The target is an ArpU family transcriptional regulator from Ligilactobacillus.

Target sequence: MDLIDLIPNLDEVATAEKVKKFFDKDLERLLRLADEQRSFFRSVNMDGMPKAPSSGNGQENMVVKYVSSESAKAKSILEDVSVALNHCSNTYQLILYYRYIKGLADWQVAQKVQYSTARYYQLKIAACIEFAERLCVQRNKIDLRVKTI

Starting minibinder sequence: LKRVIREMRRVREQQPPRHRAFLDDMIEDAEDVAEQLEGGSAEADQRMEQEYRDAFDWYRARVFQ

Structure prediction before any mutation:
């Protein structure tokens, strides 16, 4: 296997577009399907405890029969998104979290991370690229990358 | 600031769909800033015009060579 097969050239702008569409459209539907809120995605400053499954008590084992496989799949995907975000560099995590989880405008995020507008957009595209790369290797294999031809 | 926004919109119409979303984000963001600068100083407007011009020039170098 060649190294080039492991590290393909990406269309960065198109990849960033797929990441944006995922957060704008698919994430909300996944949250509803999994019966979760946006607080599912806490930043690196959470209390440090991993999020425990919301079900799994002995009494709830009998009720779990009502949870659809679609809801379990949606929650599995949300977990992959959380892992992918946490594995990005700290600056990229903050940009993606504020922009796509908290919903701040780009100029507001640029101010929070203290970068010029031009530098902010460079970092935003890089953050989207790393997120797409981190997500595609998680268990659900969701691939938001767009390769060049 | 309105000048660079018009130019971004023109270039946006020439892009394939897969490249429009990033530019749309910049346009929307610049329009929000332009609205907040209504009635503000010409110096603040010119400064923001240059900031978005720099971002737009970087984008064009990435996409068009």
């Amino acid at each position: 296997m060649d190294l080039i097969d492991l590290i393909p050239n990406l269309d960065e702008v198109a990849t960033a577009e797929k990441v944006k569409k995922f957060f704008d459209k698919d994430l909300e539907r996944l949250l509803r399907l999994a019966d979760e809120q946006r607080s599912f995605f806490r930043s690196v400053n959470m209390d440090g405890m991993p999020k425990a499954p919301s079900s799994g008590n002995g009494q709830e084992n009998m009720v779990v029969k009502y949870v659809s496989s679609e809801s379990a799949k949606a929650k599995s995907i949300l977990e992959d998104v959380s892992v992918a975000l946490n594995h990005c560099s700290n600056t990229y995590q903050l940009i993606l979290y504020y922009r796509y989880i908290k919903g701040l405008a780009d100029w507001q995020v640029a101010q929070k991370v203290q970068y010029s507008t031009a530098r902010y957009y460079q970092l935003k595209i890089a953050a989207c690229i790393e997120f797409a790369e981190r997500l595609c290797v998680q268990r659900n294999k969701i691939d938001l990358r767009v390769k060049t031809i | 600031l309105k000048r660079v926004i018009r130019e971004m919109r023109r270039v946006r119409e020439q892009q394939p769909p897969r490249h429009r979303a990033f530019l749309d984000d910049m346009i929307e963001d610049a329009e929000d800033v332009a609205e907040q600068l209504e009635g503000g100083s010409a110096e603040a407007d010119q400064r923001m015009e240059q900031e978005y011009r720099d971002a737009f020039d970087w984008y064009r170098a990435r996409v068009f060579q």

All structures and binding effects described here are predicted by computation rather than measured in a laboratory.

Trial 1 makes the swaps M26->W and D54->S in the starting binder, our initial reference, and the pair is predicted to impair binding. Binder M26 originally lies against target Y121, while binder D54 only grazes target A118. The variant cannot be placed reliably on the target, so its contacts offer no explanation, and both swaps are dropped.

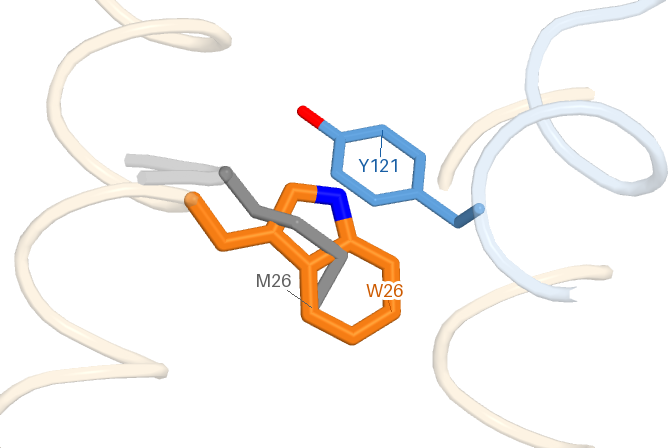
M26->W beside target Y121, with the old side chain in gray, the new one in orange and the target residue in blue. In every panel, a dashed line is a polar contact in that particular model; the text counts only contacts that most of the models share.

Trial 2, A21->G in the binder's second helix, is predicted to be helpful. Alanine rests against target E17 and K20, whereas glycine makes a backbone hydrogen bond to E17, as binder F22 now does too. Removing the methyl group may let the helix sit closer, although binder R18 and H19 lose their polar links to target D11. This variant becomes the reference.

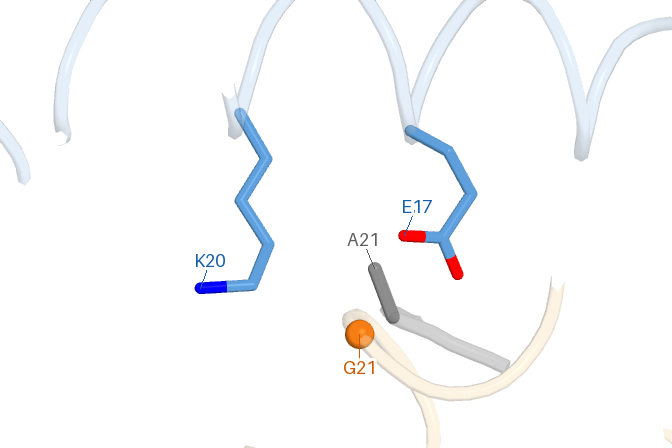
A21->G with target E17 and K20.

Trial 3 makes Y52->W in the third helix, and predicted affinity is much lower. Tryptophan keeps tyrosine's contact with target T117 and also reaches Y121. However, binder E51 loses its hydrogen bond to the T117 backbone, and binder Q36 leaves target W107. The larger ring may gain its contact by displacing others. Tyrosine stays.

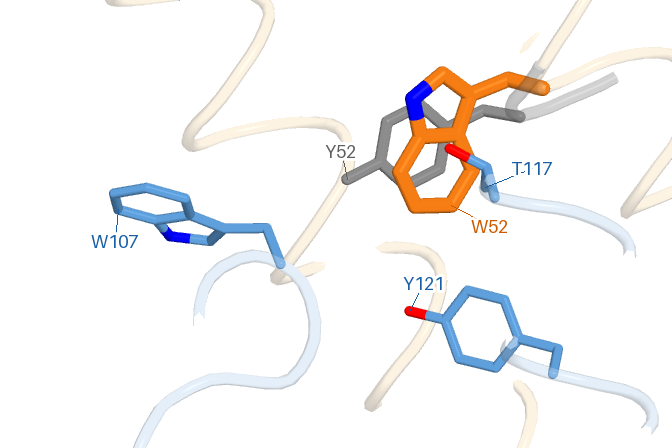
Y52->W with target W107, T117 and Y121.

Trial 4 combines F22->G with R62->L and comes out far behind in the prediction. Binder F22 nestles against target Y121, K124 and I125, while glycine merely brushes target E17. At binder position 62, a salt bridge to target E12 gives way to nonpolar contact with V13. Losing the ring plausibly leaves a hollow in the interface, but the two effects cannot be separated. Neither swap is kept.

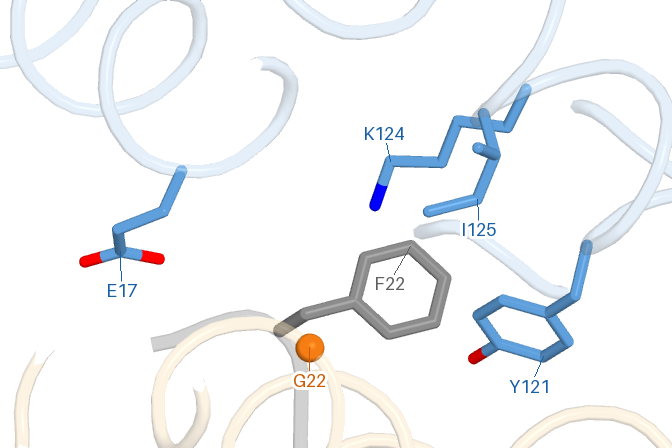
F22->G with target E17, Y121, K124 and I125.

Trial 5 pairs D54->L with W58->Y, both in the third helix, and is predicted to improve binding. Leucine settles against target A118, which aspartate scarcely reached, and tyrosine preserves tryptophan's contacts with target Q122 and I125. A nonpolar side chain is a natural partner for alanine's methyl group, though either swap could supply the gain. Both enter the reference.

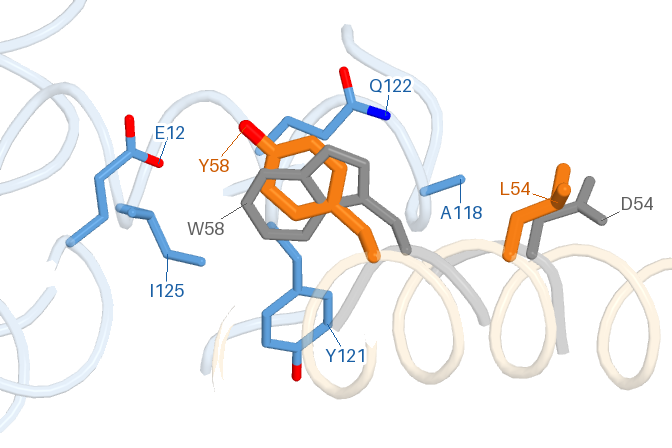
D54->L and W58->Y with target A118, Y121, Q122 and I125.

Trial 6, F22->I, is predicted to be harmless but brings no gain. Isoleucine keeps the backbone hydrogen bond to target E17 and exchanges contacts with target Y121, K124 and I125 for A16, E17 and K20. A branched hydrophobic side chain can apparently stand in for the ring by finding other partners. The reference retains F22.

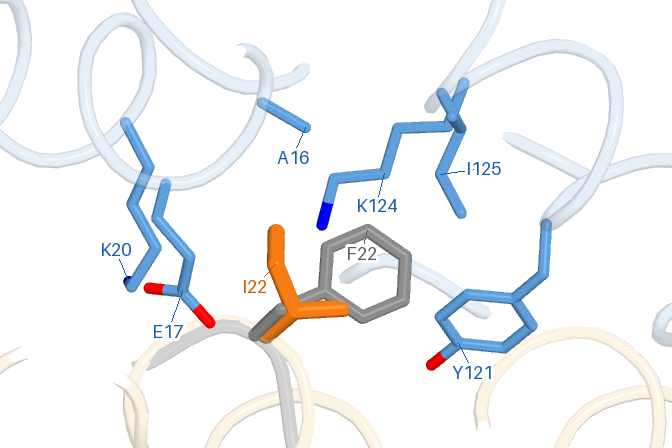
F22->I with target A16, E17, K20, Y121, K124 and I125.

Trial 7 introduces D25->N and D29->R in the second helix, which together are predicted to be very harmful. Binder D25 forms salt bridges with target K20, R99 and K124, which neutral asparagine cannot do. Binder D29 hydrogen-bonds to target Y121 and the backbone of D106 and W107, whereas arginine only leans on W107. Although the negative charge near target D106 is gone, the lost polar bonds seem to matter more. The pair is discarded, with each swap's share unknown.

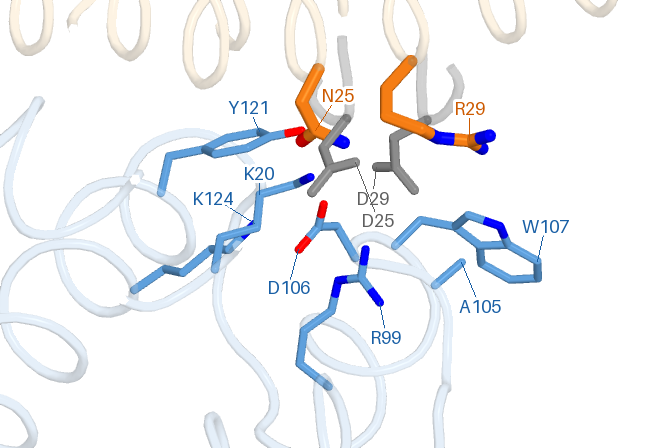
D25->N and D29->R with target K20, R99, D106, W107, Y121 and K124.

In trial 8, E51->I, predicted affinity is far lower. Binder E51 hydrogen-bonds to the backbone of target T117 and A118 at the start of a helix, where exposed amide groups typically need an acceptor. Isoleucine still touches T117 but cannot accept a hydrogen bond, which probably explains the loss. The swap is dropped.

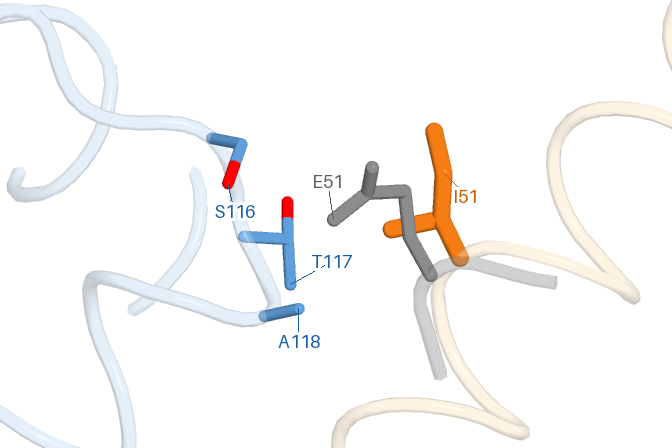
E51->I with target S116, T117 and A118.

Trial 9 joins L23->M with D29->M and is predicted to impair binding severely. Binder L23 has only a glancing contact with target E17, while binder D29 bonds to target D106, W107 and Y121. No dependable bound arrangement emerges for the variant, so the missing carboxylate is a suspect rather than an established cause. The reference is unchanged.

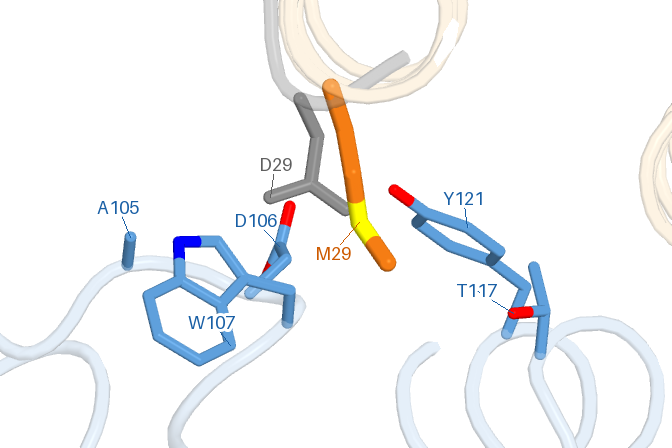
D29->M with target D106, W107 and Y121.

Trial 10, E51->Q, comes out ahead in the prediction. Glutamine keeps glutamate's hydrogen bonds to the backbone of target T117 and A118 and also bonds to target S116. Its amide can both accept and donate, which may suit this polar site better than a carboxylate of similar reach. Q51 joins the reference.

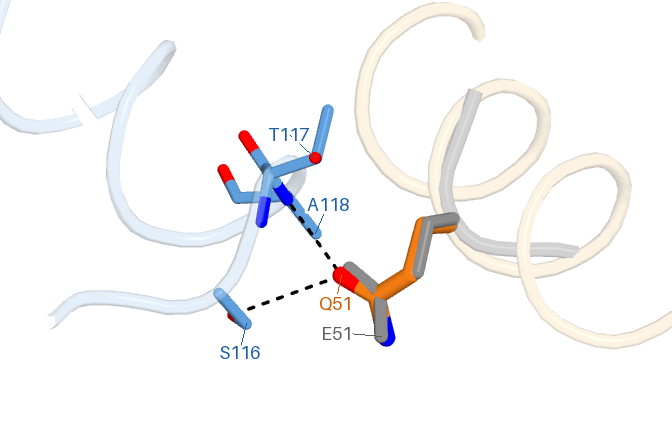
E51->Q with target S116, T117 and A118.

Trial 11 makes R18->F and A55->Y, and predicted affinity is much lower. Binder R18 forms a salt bridge with target D11 and touches A14; phenylalanine meets target K18 instead, and binder H19 loses its hold on target D11 and V13. At binder position 55, tyrosine extends alanine's contact with target Y121 to A118, Q122 and I125. Lost charge pairing, added bulk or both could be responsible, and neither swap is kept.

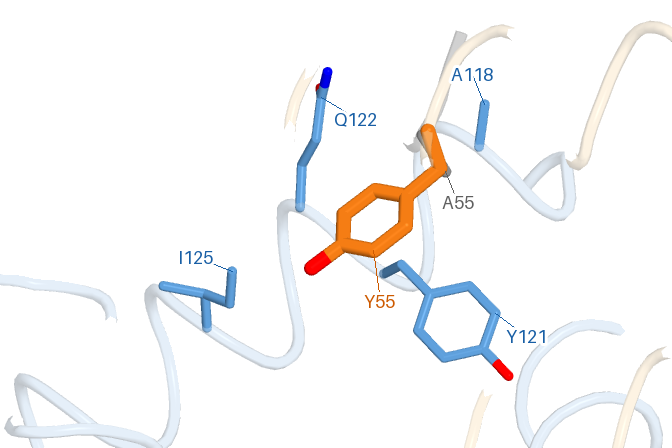
A55->Y with target A118, Y121, Q122 and I125.

Trial 12, Q36->L, leaves predicted affinity about the same. Both side chains lie against target W107, suggesting that this contact does not depend on glutamine's polar tip. The reference keeps Q36.

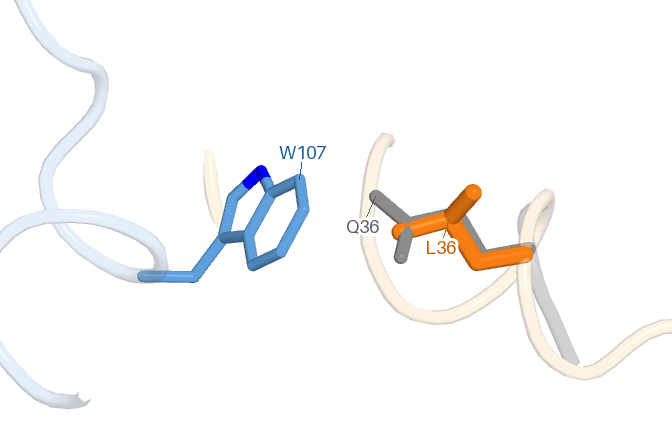
Q36->L with target W107.

Trial 13, L54->I, comes out level in the prediction. Both isomers cover target A118, so the position of the branch seems to matter little. Leucine remains.

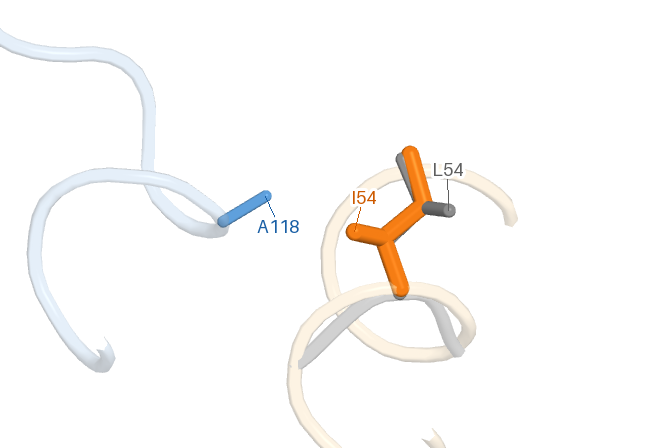
L54->I with target A118.

Trial 14, Q51->L, is predicted to be very harmful. Glutamine's hydrogen bonds to target S116, T117 and A118 vanish, and leucine only skims those residues. Together with the isoleucine result, this suggests that the site needs a hydrogen-bonding partner. Q51 stays.

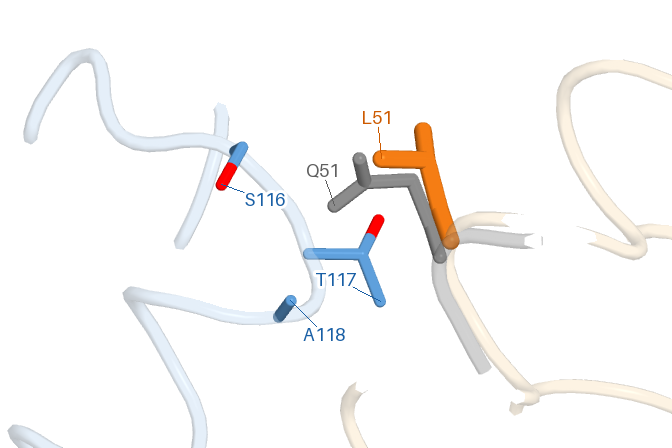
Q51->L with target S116, T117 and A118.

Trial 15, D29->F, comes out behind in the prediction. Phenylalanine lies against target R99, A105 and D106 and removes the like-charge pairing with D106, but it gives up aspartate's hydrogen bonds to target Y121 and the W107 backbone. Those bonds appear to be worth more than the new packing, and D29 is retained.

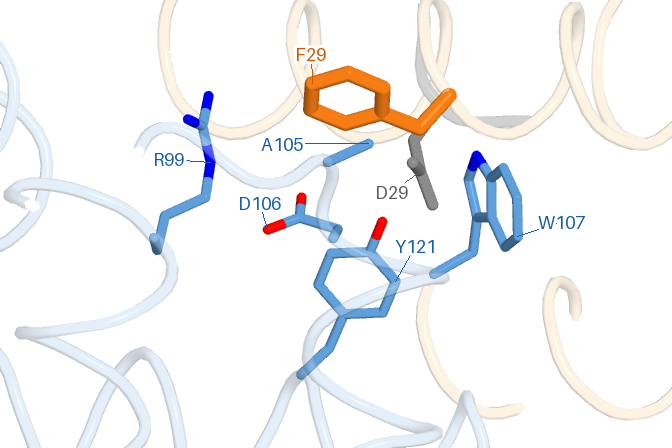
D29->F with target R99, A105, D106, W107 and Y121.

Trial 16, L37->I, is predicted to be harmless, with no real gain. Neither residue makes lasting contact with the target, which fits the neutral result of this conservative swap. The reference keeps L37.

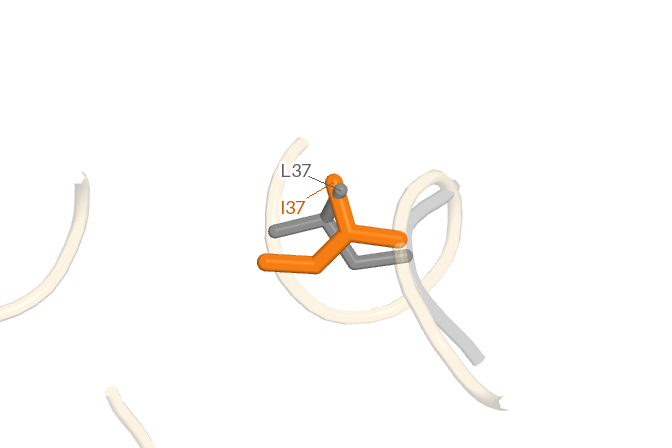
L37->I, with no target residue near enough to draw.

Trial 17 makes A55->Y alone and is predicted to impair binding greatly. Alanine touches target Y121, and tyrosine adds A118 and Q122. Elsewhere, however, binder R18 loses target D11 and A14, and binder H19 loses its hydrogen bond to D11, as though the ring wedges the binder out of position. This swap is thus enough to cause a large predicted loss like that of trial 11, leaving the effect of R18->F unknown. Alanine stays.

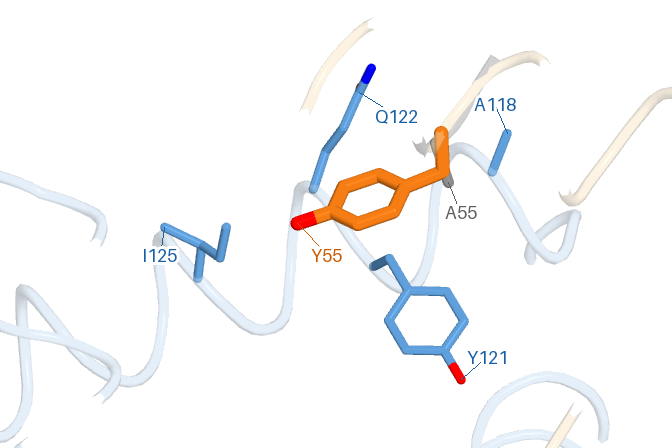
A55->Y with target A118, Y121, Q122 and I125.

The best design is the reference from trial 10, which carries A21->G, E51->Q, D54->L and W58->Y. It comes out far ahead of the starting binder in the prediction, and its interface is modelled with confidence.

Final sequence: LKRVIREMRRVREQQPPRHRGFLDDMIEDAEDVAEQLEGGSAEADQRMEQQYRLAFDYYRARVFQ

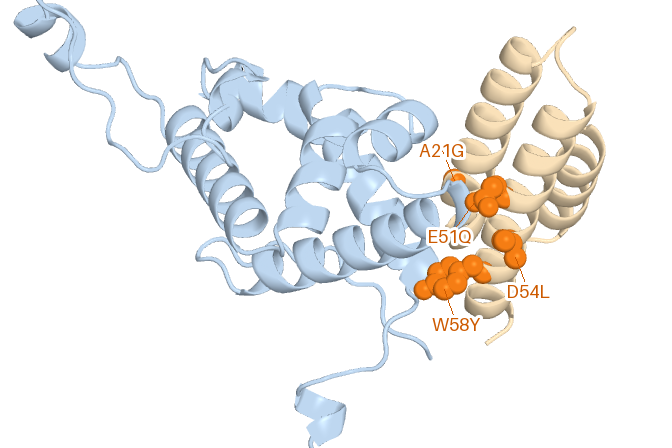
The final complex, with the target in pale blue, the binder in pale orange and side chains that differ from the start as orange spheres.

Against this target, the predictions favor a binder whose second and third helices combine well-placed polar groups with closely fitted packing. Binder position 51 does best with glutamine, bonding to target S116 and the backbone of T117 and A118. Position 29 favors aspartate, bonding to target Y121 and the W107 backbone despite the nearby D106. An acid at position 25, facing target K20, also looks useful, though it is tested only in a paired swap.

For packing, the predictions favor glycine at binder position 21 beside target E17, a substantial hydrophobic residue such as phenylalanine or isoleucine at 22, and leucine or isoleucine at 54 together with tyrosine at 58. Positions 36 and 37 tolerate the swaps tried. The predictions argue against hydrophobic replacements at 29 and 51, tryptophan at 52 and a bulky ring at 55, where extra contact with the target appears to cost hydrogen bonds elsewhere.